Client: The target is an integrase SAM-like N-terminal domain-containing protein from Bacillota.

Target sequence: MKNRKRKGMNDMRVNVTKREKVYQYKFEIAKINGKRKFINKSGFRTKNEAYIAGMKAYEEYINGGVNKKTNMTYADYLDYWMSEYFEINFKYSTAKRYKETFKTIKAELGKYMLYSITPCLLNQALLKLSQKVKTNDSLRIYQKVIKSSFRDATNYFGFLKHNPAVELSIPRVLSYGLKKTE

Starting minibinder: MTEAQKAFVERAGKLGRRAFRRLLRALFRKPRQASGEERREMHLFTFEVFKGFKDYQAAKAAQ

Folding the sequences together gives this model.
């Protein structure tokens, strides 16, 4: 057995327990002050009722983890992300070198809400970018910036619960072919 | 966001660039001491402040 999809309708991330006469769902959320935190709710008469309610609450948390009340487009996030590094960390102190890179990435992905960008959309965007660049080095820069931005959105800022760019890669065929374009 | 936070975002959006840079630097430092949900909420607030300033500057430039 090598496939995670064997779980069917139940999500192991949502735990259901019986507490005296009722059921409770519980799932872990992002840590607060270094401590693990959970969302839970009690008062369900059946285990199945608790699971259904818990799965719905989990989906709402994951989607609300980006804060649906804000218009955080990928373009606005990228500007925010760069400003954080420029103002504090200096990792991108030469952000001017990447000015065209950011402009190009924003043209392909900038209009999408950060929370709505999927791995499929990223792969499609990278494929489209590969058709516009002359060198493999340029494509690798786009890929690296996109991956770093989503890593930080997930791991540092906490704007995302799931990083859609974890598996983002340059197809071997595209990388090989780009070295010879003129 | 609270009404106090919305008022703060509005005031911050009207700052000059030098004052805004000082504010933004201070806001980016605060979450370094926090973790989990607190850190995420602090970063979300800082994003709103950043976006408000950016939008104000864009609207002013269009005049």
């Amino acid at each position: 057995m090598k496939n995670r999809k064997r779980k069917g309708m139940n999500d192991m991330r949502v735990n259901v327990t019986k507490r005296e006469k009722v059921y409770q769902y519980k799932f872990e959320i992002a840590k607060i002050n270094g401590k693990r935190k959970f969302i839970n709710k009690s008062g369900f008469r059946t285990k199945n009722e608790a699971y259904i309610a818990g799965m719905k609450a989990y989906e709402e948390y994951i989607n609300g983890g980006v804060n649906k009340k804000t218009n955080m487009t990928y373009a606005d996030y990228l500007d925010y992300w760069m400003s954080e590094y420029f103002e504090i960390n200096f990792k991108y102190s030469t952000a001017k070198r990447y000015k065209e890179t950011f402009k190009t990435i924003k043209a392909e992905l900038g209009k999408y809400m950060l929370y709505s960008i999927t791995p499929c959309l990223l792969n499609q965007a990278l494929l489209k970018l590969s058709q516009k660049v002359k060198t493999n080095d340029s494509l690798r820069i786009y890929q690296k910036v996109i991956k770093s931005s989503f890593r930080d959105a997930t791991n540092y800022f906490g704007f995302l619960k799931h990083n859609p760019a974890v598996e983002l890669s340059i197809p071997r065929v595209l990388s090989y072919g780009l070295k010879k374009t003129e | 966001m609270t009404e106090a936070q919305k008022a703060f975002v509005e005031r911050a959006g009207k700052l000059g660039r030098r004052a805004f840079r000082r504010l933004l630097r201070a806001l980016f430092r605060k979450p370094r001491q926090a973790s989990g949900e607190e850190r995420r909420e602090m970063h979300l607030f800082t994003f709103e402040v950043f976006k408000g300033f950016k939008d104000y500057q864009a609207a002013k430039a269009a005049q």

Consultant: All structures and binding outcomes here are computed predictions, not assay measurements.

Client: What happens with L24H and R25H in the binder?

Consultant: This candidate ranks far lower than the starting design, our template. Originally, L24 grazes target S83 and E87, and R25 grazes target E87 and I88. With both histidines, no reliable binding arrangement emerges, and neither can be blamed alone.

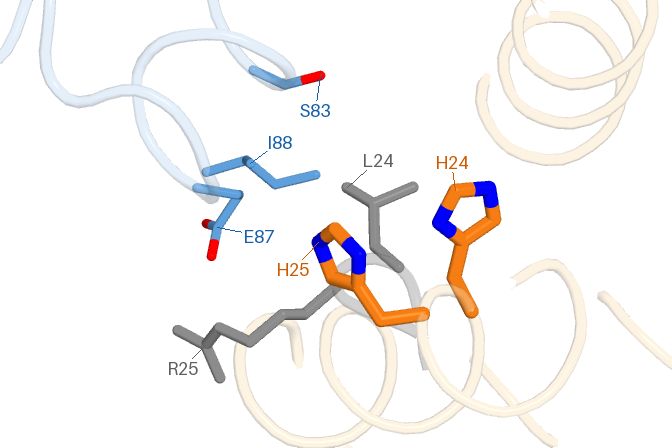
L24H and R25H overlaid on the template's pose near target S83, E87 and I88, with old side chains gray, new ones orange and target residues blue. Only one of the repeated predictions is pictured each time, with dashes for its possible hydrogen bonds; only those that persist from model to model count as bonds in the text.

Client: What about F28N?

Consultant: It ranks lower. On the binder's second helix, F28 rests against target Y80, S83, E84 and I88. Asparagine keeps only E84, forming a hydrogen bond, and the binder shifts. That bond probably cannot replace the ring's broad packing.

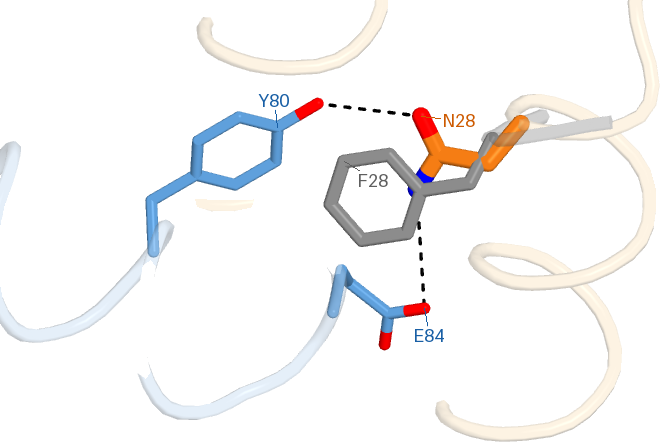
F28N near target Y80 and E84, with the old binder overlaid on the new pose.

Client: And E38Q with R40W, on the third helix?

Consultant: The pair ranks lower. Position 38 makes no lasting contact either way. Tryptophan lies against target F157 and G158 but loses arginine's hydrogen bond to the target's G65 backbone, which may outweigh the added packing.

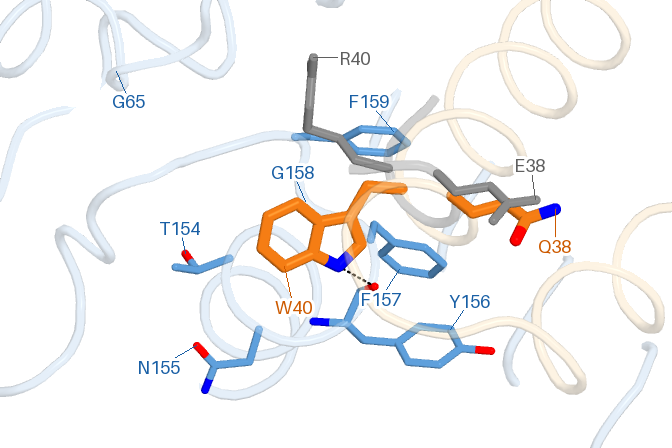
R40W and E38Q, with target G65, F157 and G158.

Client: How do R25K and R39K fare?

Consultant: They rank about level with the template, which stays. K25 brushes target E87, and K39 sits more firmly against target Y156, while the binder shifts and its E48 leaves target T70. Both changes preserve positive charge, perhaps explaining the tolerance.

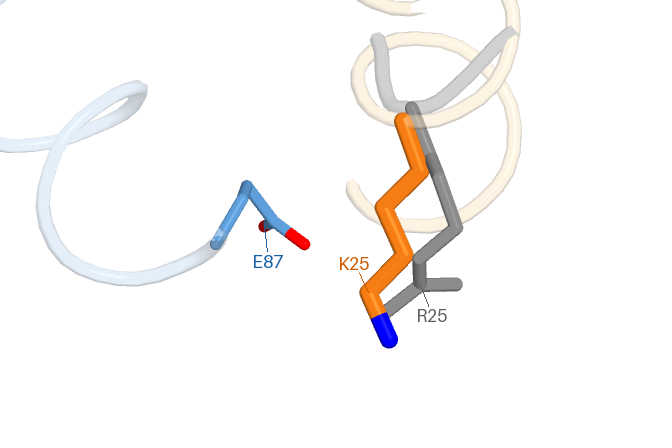
R25K beside target E87.

Client: What about R39M with K54R?

Consultant: That candidate ranks far lower. Position 39 trades a faint contact with target Y156 for one with F157. R54 retains the salt bridges to target D76 and D79. The binder moves, but these contacts do not explain so large a drop.

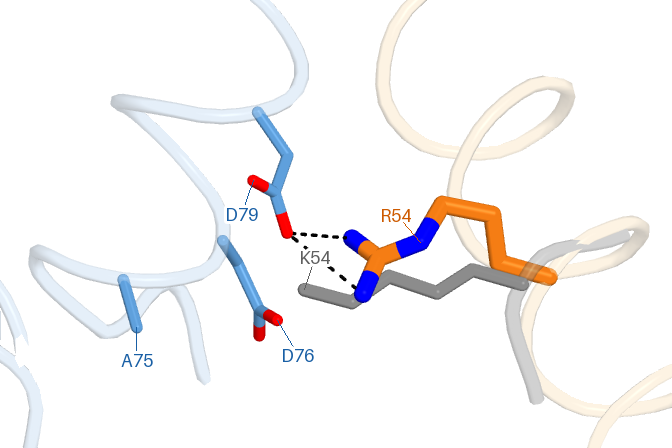
K54R beside target A75, D76 and D79.

Client: And F28V with R32S?

Consultant: Together they rank lower. Of the ring's target partners, valine keeps only E84, while serine loses R32's light contacts with target I88, N89 and Y156. Both shorter side chains plausibly leave the second helix covering too little surface.

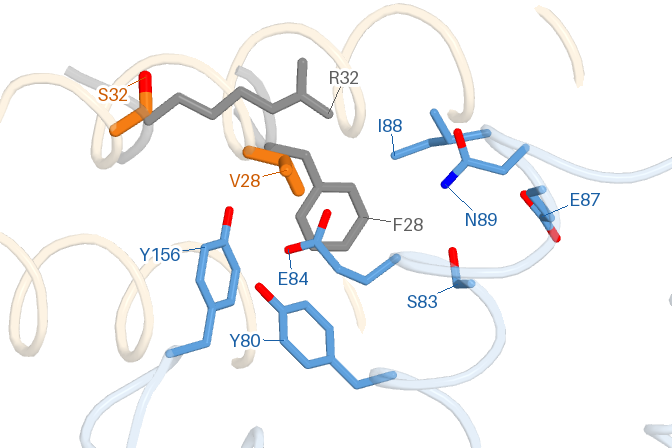
F28V and R32S, with target Y80, E84, I88 and Y156.

Client: What do E37R and F50H do?

Consultant: The candidate ranks lower. Position 37 stays out of steady contact. Histidine meets target D79, Y80 and S83, as F50 does, though the binder shifts. A smaller, more polar ring may pack less well there.

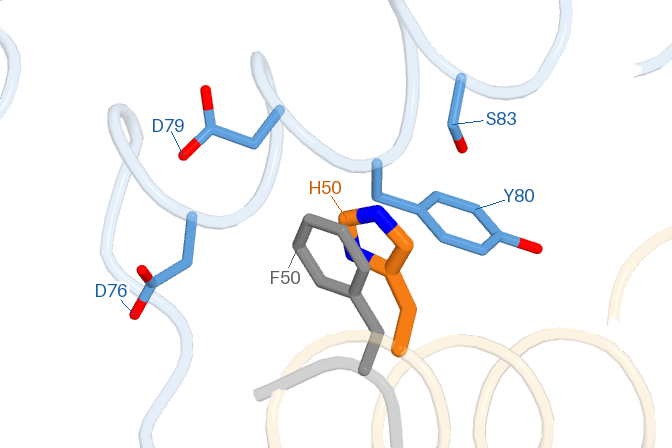
F50H against target D79, Y80 and S83.

Client: How about F28Y with F50R?

Consultant: This ranks lower. Tyrosine hydrogen-bonds to target E84 but loses F28's other partners. R50 forms a salt bridge with that same glutamate and leaves target D79, while binder K54 loses target D76. The new polar links apparently fail to repay those losses.

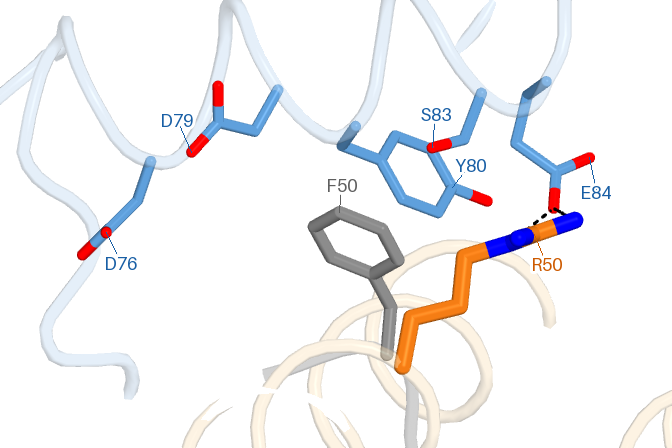
F50R with target Y80, S83 and E84.

Client: And F47L alone?

Consultant: It ranks far lower. F47, on the third helix, nestles against target M72, D76 and Y80, whereas the leucine candidate cannot be placed with confidence. Leucine is also hydrophobic, so the ring's size and flat shape probably matter.

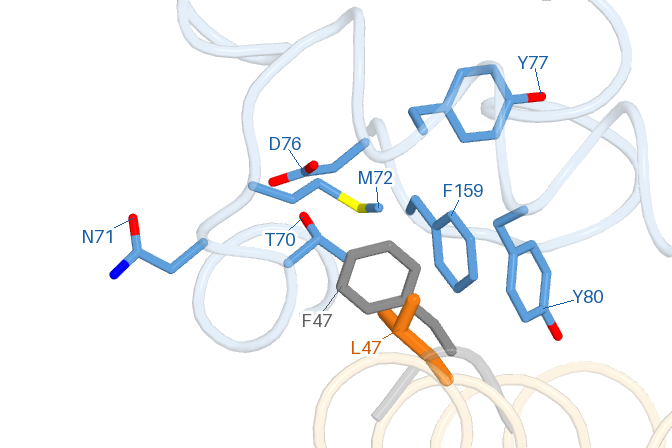
F47L among target M72, D76 and Y80.

Client: What about G13K, in the first helix?

Consultant: It ranks higher and becomes the template. Neither residue contacts the target steadily, but binder F28 gains target E87, and binder R39 hydrogen-bonds to the target's Y156 backbone. Replacing flexible glycine may stabilize the helix and help indirectly.

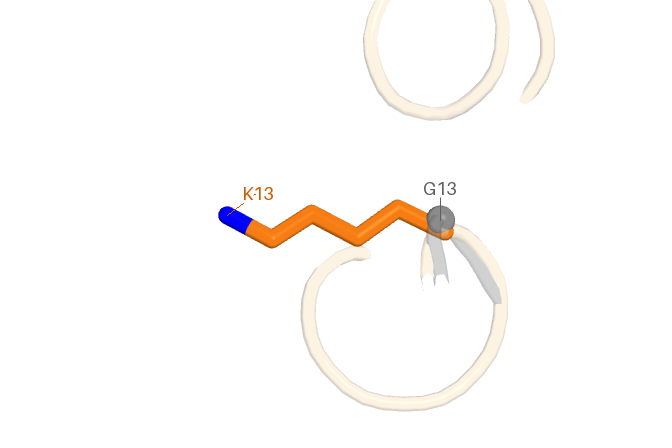
G13K, with the old binder overlaid on the new pose and no target residue close enough to draw.

Client: What comes of H43S with F53H?

Consultant: The pair ranks higher, so both carry forward. Serine keeps the backbone hydrogen bond to target Y80 and the packing against F157 and F159, but loses another bond to Y80 and contact with Y156. Position 53 has no steady partner. Binder R32 replaces R39 in bonding to target Y156. These contacts leave the gain unexplained.

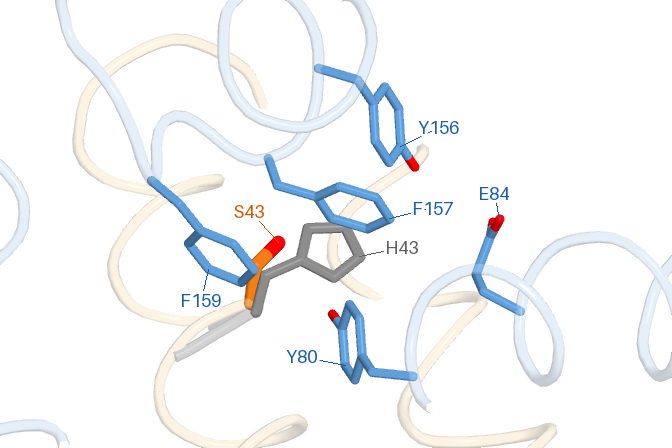
H43S near target Y80, Y156, F157 and F159.

Client: And G16P with S35G, in the binder's loops?

Consultant: They rank far lower. Neither original residue holds the target, yet the candidate has no dependable pose. Proline restricts the backbone and glycine loosens it, so either might disturb how the helices are arranged.

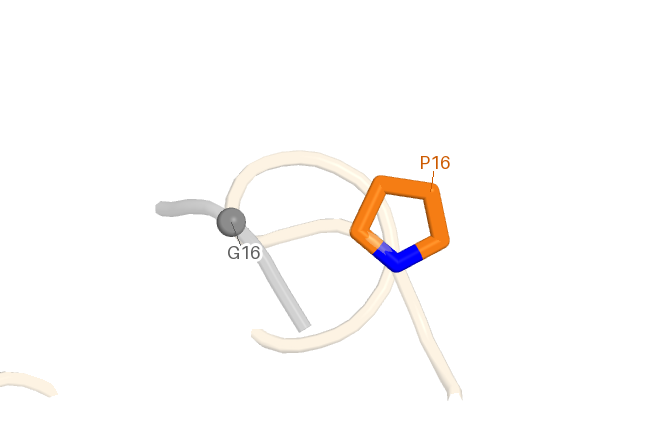
G16P overlaid on the template's pose, with no target residue close enough to draw.

Client: How does L24I with F28W compare?

Consultant: It ranks lower. Position 24 grazes target E84 instead of S83. Tryptophan reaches target Y85 and F157 but gives up S83 and I88, and binder R32 loses its bond to target Y156. The larger ring may fit this patch less well.

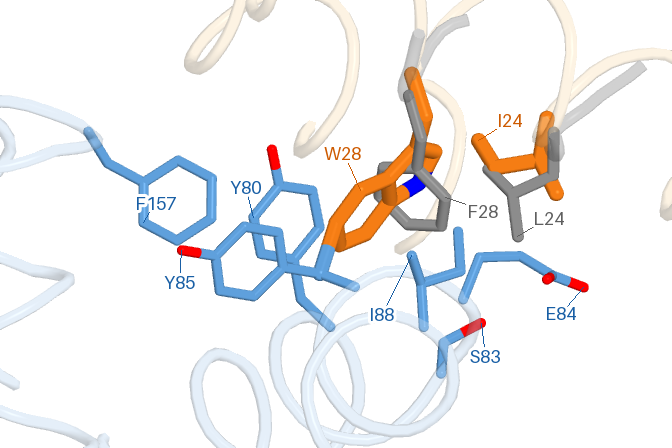
F28W and L24I, with target Y80, E84, Y85, I88 and F157.

Client: What about R39K with F50W?

Consultant: This candidate ranks lower. Lysine preserves contact with target Y156. Tryptophan adds target D76 and hydrogen-bonds to S83, but binder F47 loses target T70, and binder R32 its bond to Y156. The extra bulk may unsettle neighboring packing.

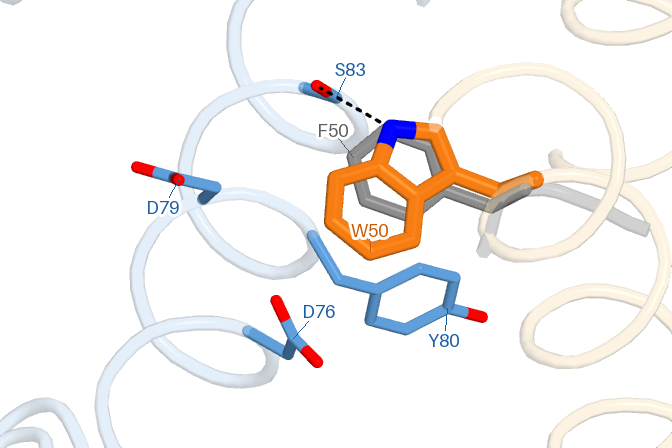
F50W against target D76, D79, Y80 and S83.

Client: And R39F with F50Y?

Consultant: Those rank far lower. In the template, R39 leans on target Y156 and F50 on target D79, Y80 and S83. The candidate has no trustworthy placement, so contacts cannot show which change is responsible.

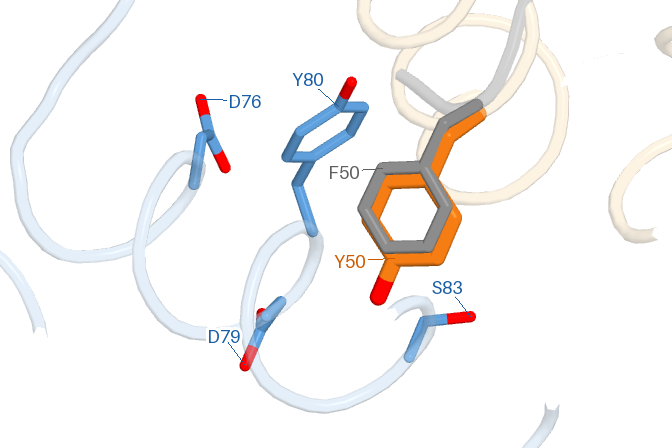
F50Y overlaid on the template's pose near target D79, Y80 and S83.

Client: What happens with L24Y and F28L?

Consultant: The ranking is essentially unchanged, and the template stays. Leucine holds target E84 and I88 but loses Y80 and S83. Tyrosine turns position 24's faint contact with target S83 into packing and a hydrogen bond, possibly compensating.

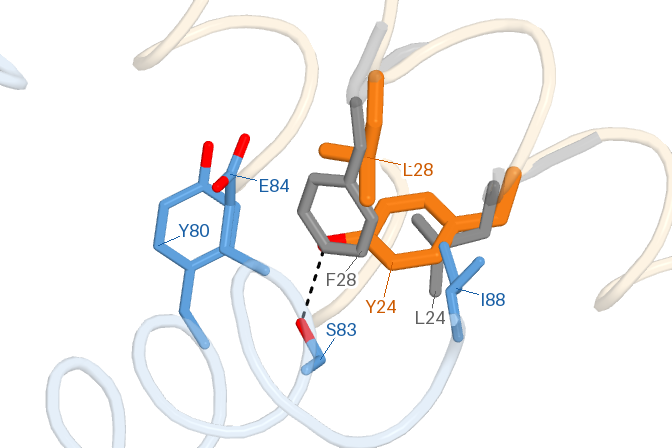
F28L and L24Y near target Y80, S83, E84 and I88, with the old binder overlaid on the new pose.

Client: And P31A with S43H?

Consultant: The candidate ranks higher and becomes the template. Restored histidine adds hydrogen bonds to target Y80 and Y156 and packs against the latter. Binder R32 regains target I88, and R39 takes over from it in bonding to Y156. Alanine, like proline, only skims Y156, but may suit the second helix better. Either change could account for the gain.

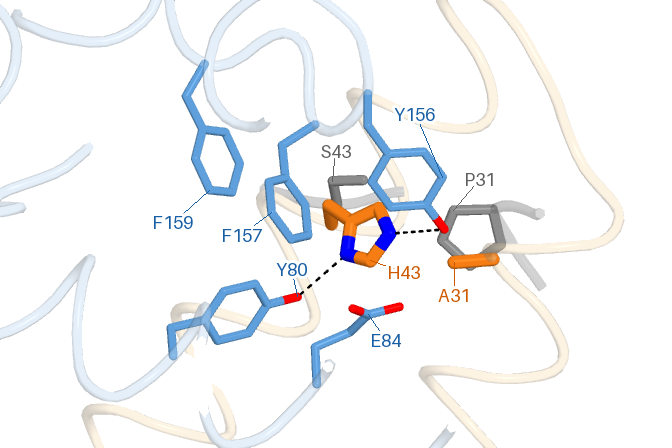
S43H and P31A, with target Y80, Y156, F157 and F159.

Client: Which design is best overall?

Consultant: This last template, carrying G13K, P31A and F53H. It ranks far higher than the start, and its interface is confidently predicted.

Final sequence: MTEAQKAFVERAKKLGRRAFRRLLRALFRKARQASGEERREMHLFTFEVFKGHKDYQAAKAAQ

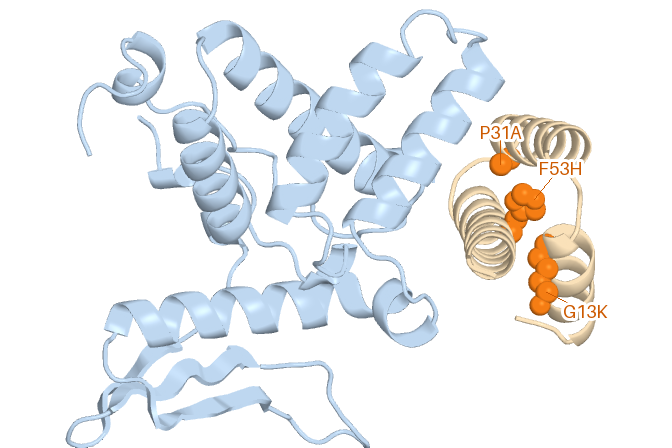
The final complex, with the target pale blue, the binder pale orange and side chains that differ from the start as orange spheres.

Client: So what does this target want from a binder?

Consultant: The predictions favor phenylalanines at binder positions 28, 47 and 50, gathered around target Y80. Single changes support F28 and F47, while the evidence for F50 comes from pairs. Nearby, binder H43 offers hydrogen bonds and packing among target Y80, Y156, F157 and F159, although serine is tolerated alongside F53H.

Around that core, the modelled interface matches positive side chains to the target's acids: binder R21 and R25 to E87, R32 to E84, K51 to D76, and K54 to D76 and D79. Binder R39 and R40 bond to the target's backbone at Y156 and G158.

The predictions also seem to favor helix-friendly residues at binder positions 13 and 31, with little or no target contact. They argue against pairing proline at 16 with glycine at 35, placing histidines at both 24 and 25, and shrinking, enlarging or adding polarity to the core rings. Among those ring changes, only leucine at 28, accompanied by tyrosine at 24, holds level.